Biochemist: The target is a Thermoproteus protein with a molybdopterin cofactor biosynthesis C (MoaC) domain. Where does the binder, a nanobody, sit?

Target: MMVDISAKGDVARYAEASAEASVADPIGCAVAASLAAKQAYRYIPLLHPVPLSASAECGGGAVEARAWTVWRTGVEMDALFGALVGAIAAGAASIRRLRVDTKIKGVEYRLEEPRGSVKISRPDLGYVVKAYGYIHLTSTAPIKAGSVEKGDPICAARTVAPLNAKRLCELLPVDCVKLEYANSKVEVGDDTVAVEVVLKGRDASPSLEALFAAGSALLTIWDMLKKYEKDENGQYPDTYVELGL

Starting binder: DVQLVESGGGLVQAGGSLRLSCAASGFTVGNSVMYWGRQAPGKGREWVSGIIPKEGHTAYASSVKGRFTISRDNAKNTLYLQMNNLKPEDTALYYCAKQVGDDDDDYSDEPVNYWGQGTQVTVSS

Backbone model:
Amino acid sequence: MMVDISAKGDVARYAEASAEASVADPIGCAVAASLAAKQAYRYIPLLHPVPLSASAECGGGAVEARAWTVWRTGVEMDALFGALVGAIAAGAASIRRLRVDTKIKGVEYRLEEPRGSVKISRPDLGYVVKAYGYIHLTSTAPIKAGSVEKGDPICAARTVAPLNAKRLCELLPVDCVKLEYANSKVEVGDDTVAVEVVLKGRDASPSLEALFAAGSALLTIWDMLKKYEKDENGQYPDTYVELGL
Amino acid sequence: DVQLVESGGGLVQAGGSLRLSCAASGFTVGNSVMYWGRQAPGKGREWVSGIIPKEGHTAYASSVKGRFTISRDNAKNTLYLQMNNLKPEDTALYYCAKQVGDDDDDYSDEPVNYWGQGTQVTVSS
Repeated sequence: MMVDISAKGDVARYAEASAEASVADPIGCAVAASLAAKQAYRYIPLLHPVPLSASAECGGGAVEARAWTVWRTGVEMDALFGALVGAIAAGAASIRRLRVDTKIKGVEYRLEEPRGSVKISRPDLGYVVKAYGYIHLTSTAPIKAGSVEKGDPICAARTVAPLNAKRLCELLPVDCVKLEYANSKVEVGDDTVAVEVVLKGRDASPSLEALFAAGSALLTIWDMLKKYEKDENGQYPDTYVELGL
Repeated sequence: DVQLVESGGGLVQAGGSLRLSCAASGFTVGNSVMYWGRQAPGKGREWVSGIIPKEGHTAYASSVKGRFTISRDNAKNTLYLQMNNLKPEDTALYYCAKQVGDDDDDYSDEPVNYWGQGTQVTVSS
């Protein structure tokens, strides 16, 4: 369930997230990442809506997304979502070390938002596409004990994956793929949770959609586990996502 | 008592370099979120660069990225800002800051930051 923040005061909040990924279109990637960060709450079910500014830089084998707000909650999940979508927009088939690099409160920072067109090529991997991903965690013990305050992350991820598989065309300038089949499988290890997404498309290869489904499902798990993954300074030194086709 | 004392400012020509230092006492620099901010005359305060504890990941405002480098020396309990290729726009009072407080967004009060008095950097054209 979404945490009740109605009693909290507004604080300046900044977050920076990054991913290792090939970047074919740096400007398109940066624009896509920045716009997606502002929309993250639509795709990560328990994330609070936040009025934020966002920017991103893409290139050199990396996507770096930034978010800043004066609000009641942090923006690290929004920055992570921006980095995920930016990497997909950049044409990456493999996204490694998607992580929060920096989370700071009480910091005034004006972000310069990137401008430009987003142009996306859809890889043709056939009409049946699989994506695999992992979130690396300090511990999966809260999941196994059924003690996660926000609810069951496994059930949430299993639901989010096929739902978001249909919704990438809301975020990026690509045609909506008609999905004939969507399945997700979520497995809990000792310090990882694995997601497998299988999509069958009718008129186009659901390559981008499989990555988005897997990635957003993993970020849903992260959002539900934030309380257990943060260190005493609010950082996530041991938490990251990796995924690919 | 937390204290932060900045030094190393001065007058420099455009294209030049300066290294700012922030001597800290009352806490361990390597265990805290630390950052540099600046305030130009007649403008609001702006964040410049930060470094997080332990792994020491660094972050930079886009206006200084590639030109400025934040670092720390835990043995001397000191934070640094190496500023290269300085521009007149970099003219400001530079101060270091320590973030304080529990960063539990769901349950904690706002942090209270400590910062020093600052050191003036003036870049002539």

Structural biologist: Mainly on strands and loops that mix hydrophobic and charged side chains. All structures and outcomes here are computed predictions, untested by experiment. Numbering is sequential along each chain, not an antibody scheme.

Biochemist: Binder I52, in CDR2, rests against target T102 and Q235; V112, in CDR3, lacks a steady partner. Is I52N with V112A worth synthesizing for tighter binding?

Structural biologist: Likely yes: predicted binding improves, making this the running best. N52 hydrogen-bonds to target T102 and the D101 backbone, while A112 only grazes the target. Those bonds may outweigh a few contacts lost elsewhere, though neither mutation is isolated.

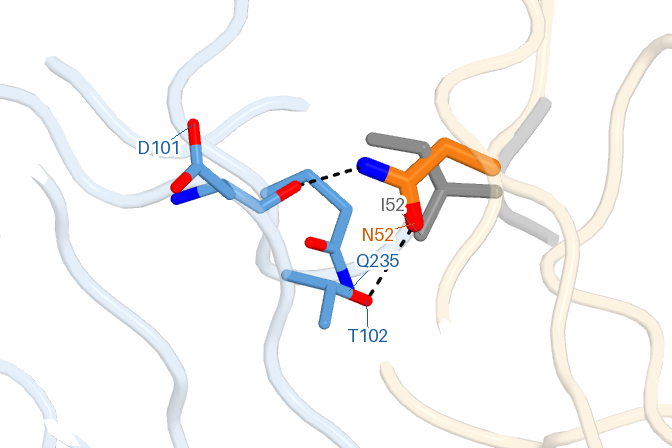
I52N beside target D101, T102 and Q235, with the old side chain gray, the new orange and target residues blue. Dashes in these pictures mark polar contacts in a single prediction; the text counts only contacts that most of the models share.

Biochemist: In CDR3, D102 brushes the target's D231–G234 stretch, and D105 brushes target K8. Explain what D102W with D105I does.

Structural biologist: It impairs predicted binding. W102 just reaches target K105, I105 has no steady partner, and binder W115 loses target V107. Both hydrophobic replacements probably stay exposed.

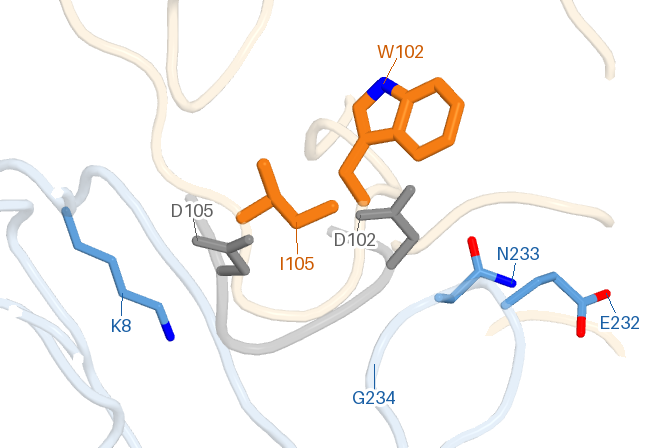
D102W and D105I with target K8, E232, N233 and G234.

Biochemist: In CDR1, V33 contacts target Q235, and Y35 lies against target I104 and V107. What happens with V33H plus Y35W?

Structural biologist: Predicted binding weakens. No reliable pose emerges, so crowding by the larger rings is only a guess.

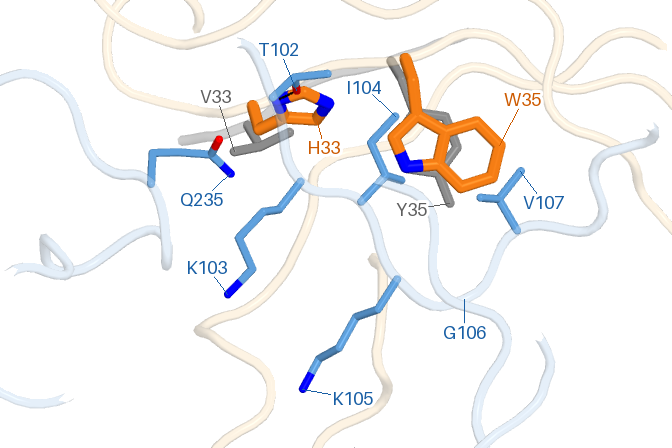
V33H and Y35W with target I104, V107 and Q235.

Biochemist: Binder D105 skims target K8, and D106 salt-bridges target R13 and K105. D105L with D106T: keep or toss?

Structural biologist: Toss; modelled binding worsens. L105 merely grazes target K105, and T106 target K8. Losing the salt bridges probably hurts.

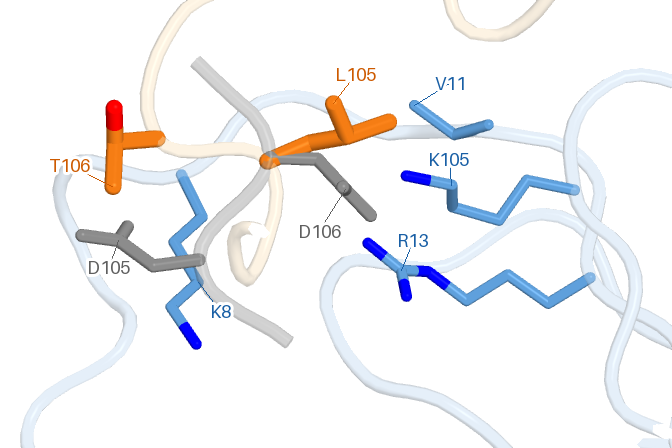
D105L and D106T with target K8, R13 and K105.

Biochemist: Binder N52 bonds to target D101 and T102, and H57, also in CDR2, leans on that aspartate. Is binding better or worse with N52G plus H57F?

Structural biologist: Worse, the predictions say. F57 contacts target D101, T102 and Q235, but G52 holds nothing, and binder K65 loses its bridge to target E57. These losses may outweigh a new bond from binder D104 to target G74.

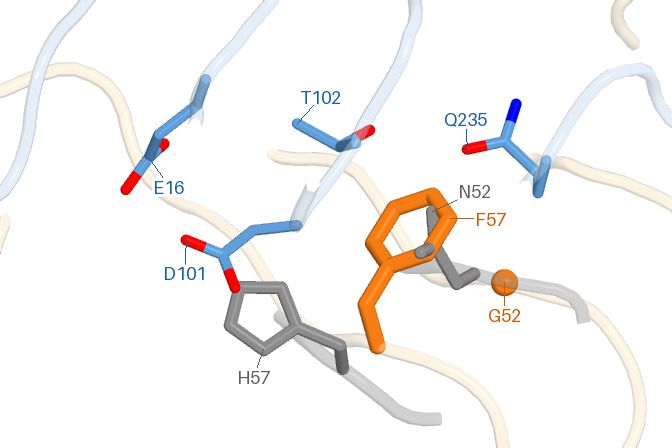
N52G and H57F with target D101, T102 and Q235.

Biochemist: In CDR3, D102 skims target D231–G234, and N113 hydrogen-bonds to target K105's backbone. Does the D102F, N113Y mutant hold on as well?

Structural biologist: No, it is predicted to hold far less well. It cannot be placed reliably; perhaps tyrosine does not fit where asparagine meets the backbone.

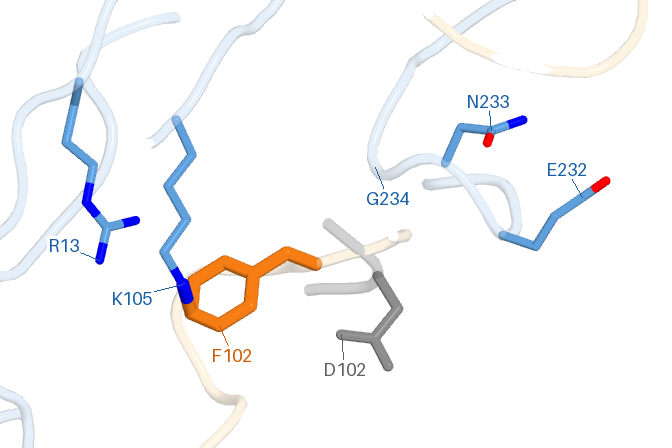
D102F with target K105, E232, N233 and G234.

Biochemist: Binder N52 bonds to target D101 and T102; A112 grazes target V11, K105 and G106. Is N52T with A112V worth synthesizing?

Structural biologist: No, it is expected to bind worse. T52 rests on target T102, and V112 on target V11, which apparently cannot replace asparagine's hydrogen bonds.

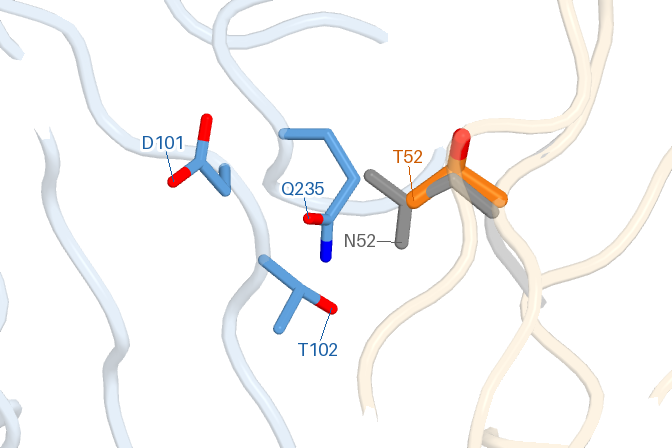
N52T with target D101, T102 and Q235.

Biochemist: Binder D102 lightly touches target D231–G234, as D103 does target K105 and K230. Explain what D102H with D103E does.

Structural biologist: It leaves predicted binding about unchanged, so the running best stands. H102 makes only glancing contacts. The longer E103 salt-bridges target K230, without evident benefit.

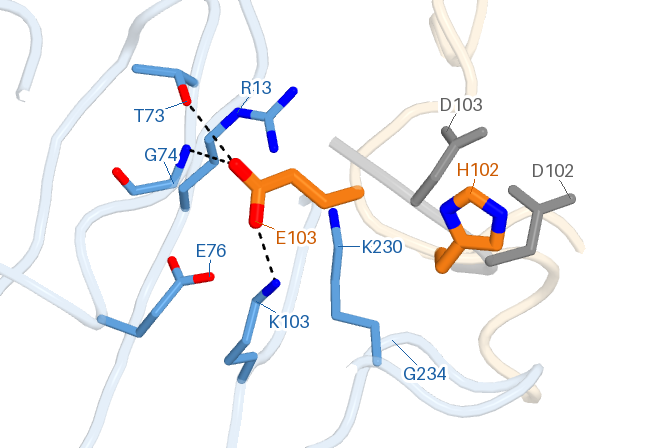
D102H and D103E with target K103, K230 and G234.

Biochemist: Binder D104 salt-bridges target K230, and N113 bonds to target K105's backbone. What happens with D104Y plus N113D?

Structural biologist: Computed binding gets far weaker, with no dependable pose. Tyrosine cannot keep the salt bridge, and aspartate lacks asparagine's hydrogen-bond donor; either could matter.

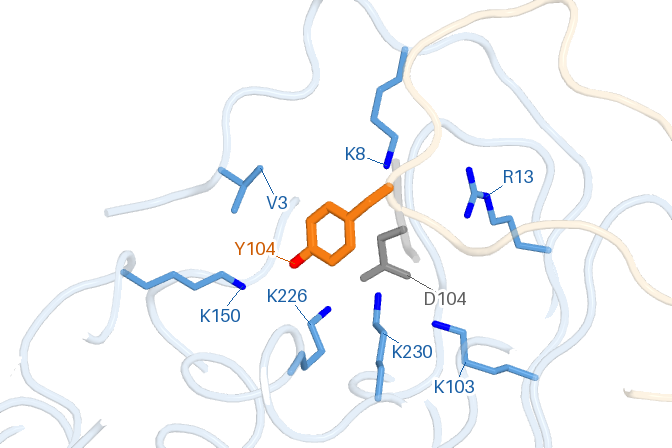
D104Y with target K150, K226 and K230.

Biochemist: In CDR1, N31 bonds through its backbone to target N233; in CDR2, E55 grazes target R99 and P237. N31D with E55D: keep or toss?

Structural biologist: Keep; predicted binding improves greatly, and this becomes the running best. D31 retains the backbone bond, D55 grazes target R99, and binder E110 gains a salt bridge to target K105. Extra negative charge may suit this lysine-rich site, but the local contacts hardly explain the gain.

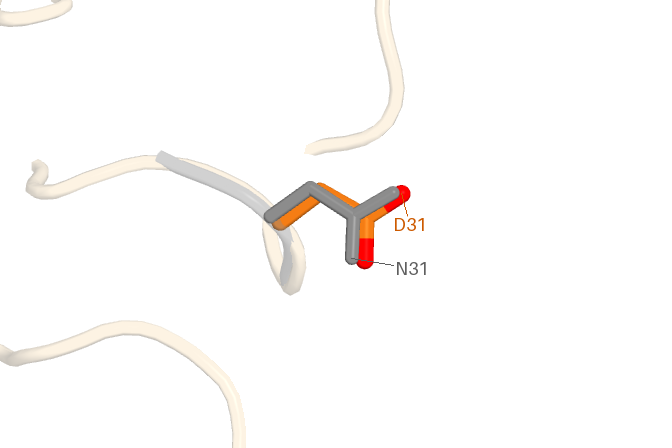
N31D, with no target residue close enough to draw.

Biochemist: In CDR2, P53 sits against target N233; binder N113 lies on target K105 and bonds to its backbone. Better or worse with P53H plus N113W?

Structural biologist: Far worse, by prediction, with no trustworthy placement. Added bulk at either close contact could be responsible.

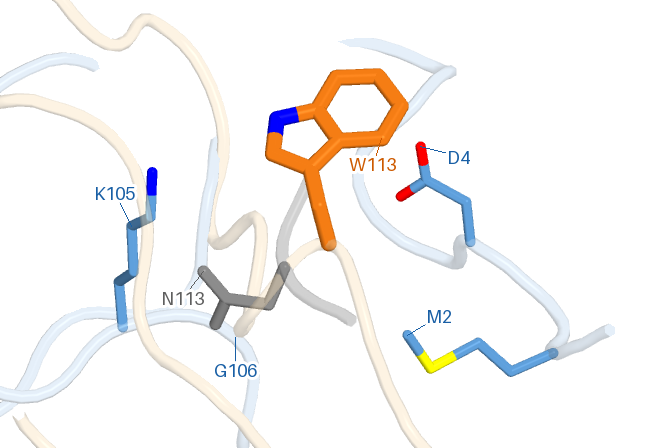
N113W, laid onto the earlier design's pose, with target K105 and G106.

Biochemist: Binder D55 skims target R99, and A112 now has no steady contact. Does the D55Q, A112V mutant hold on as well?

Structural biologist: No, its modelled grip is weaker. Q55 brushes target P237 and D238, V112 presses on target V11 and K105, and binder N52 gains a bond to target Q235. However, binder E110 loses its bridge to target K105, and binder W115 loses target V107. Valine may disturb that region, or the lost charge may matter.

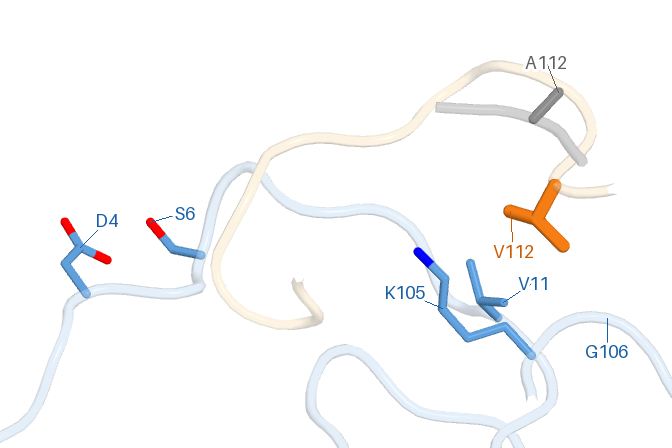
A112V with target V11, K105 and G106.

Biochemist: Binder D31 bonds to target N233, and N52 to target D101 and T102. Is D31N with N52G worth synthesizing?

Structural biologist: No, predicted binding is far worse. N31 keeps the backbone bond, but G52 loses its partners, and new contacts from binder Y107 to target V3 and E149 do not compensate. The missing bonds and charge may both contribute.

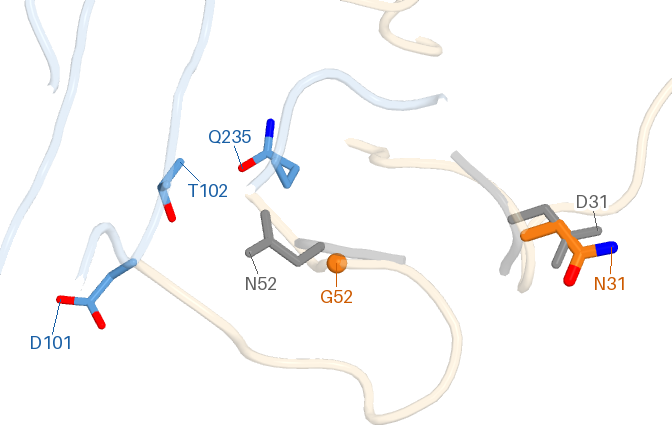
D31N and N52G with target D101, T102 and Q235.

Biochemist: In CDR1, S32 just reaches target N233, while binder N52 has those same bonds. Explain what S32T with N52G does.

Structural biologist: It severely impairs predicted binding, leaving no convincing pose. Removing asparagine's amide is a plausible cause, though threonine may contribute.

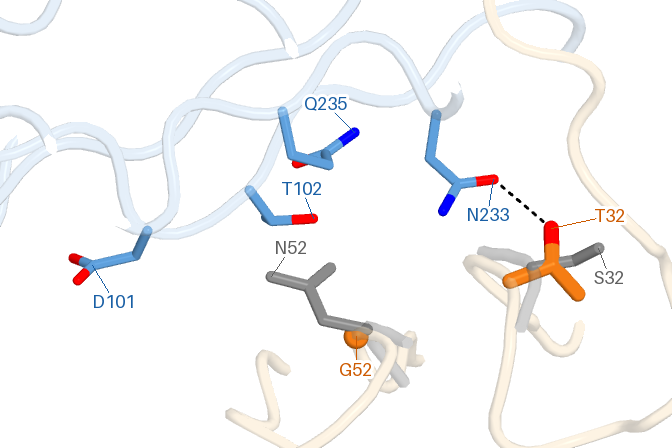
S32T and N52G with target D101, T102 and N233.

Biochemist: Binder D102 now rests on target G234, and D105 salt-bridges target K150. What happens with D102M plus D105N?

Structural biologist: Modelled binding gets weaker. M102 lies against target K105, which loses contacts with binder Q99 and V100, and N105 only skims target K8. That rearrangement and the lost bridge probably cost more than methionine adds.

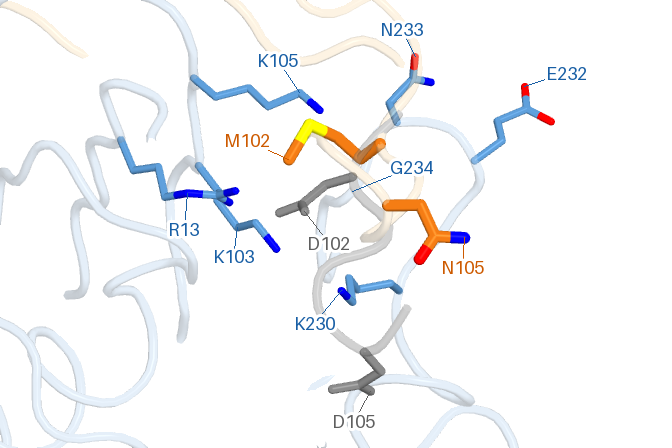
D102M and D105N with target K105, K230 and G234.

Biochemist: Which design is best overall?

Structural biologist: The one carrying N31D, I52N, E55D and V112A. It is predicted to bind far better than the start, with moderate confidence in its interface.

Final binder: DVQLVESGGGLVQAGGSLRLSCAASGFTVGDSVMYWGRQAPGKGREWVSGINPKDGHTAYASSVKGRFTISRDNAKNTLYLQMNNLKPEDTALYYCAKQVGDDDDDYSDEPANYWGQGTQVTVSS

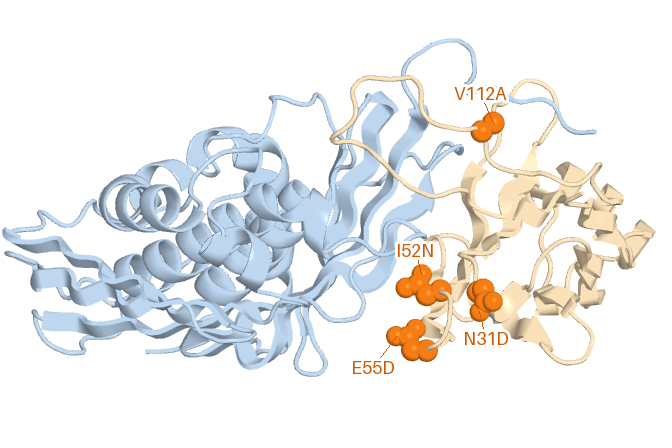
The final complex, target pale blue and binder pale orange, with side chains that differ from the start as orange spheres.

Biochemist: What does this target want from a binder?

Structural biologist: The predictions favor aromatic cover for its hydrophobic patch: binder Y35, W47 and W115 together meet target Y14, I104, V107 and Y109. They favor amides along its strands, with binder N52 bonding to target D101 and T102, and binder Q99 and N113 to target K105's backbone. Acids suit its basic residues: binder D104 pairs with target K230, D105 with target K150, and E110 with target R13 and K105.

Aspartates at binder 31 and 55 and alanine at 112 are also favored, though paired mutations leave individual credit uncertain. The predictions argue against shrinking binder N52, trading CDR3 acids for hydrophobic residues, and putting larger rings at close contacts such as binder 33, 35, 53 and 113.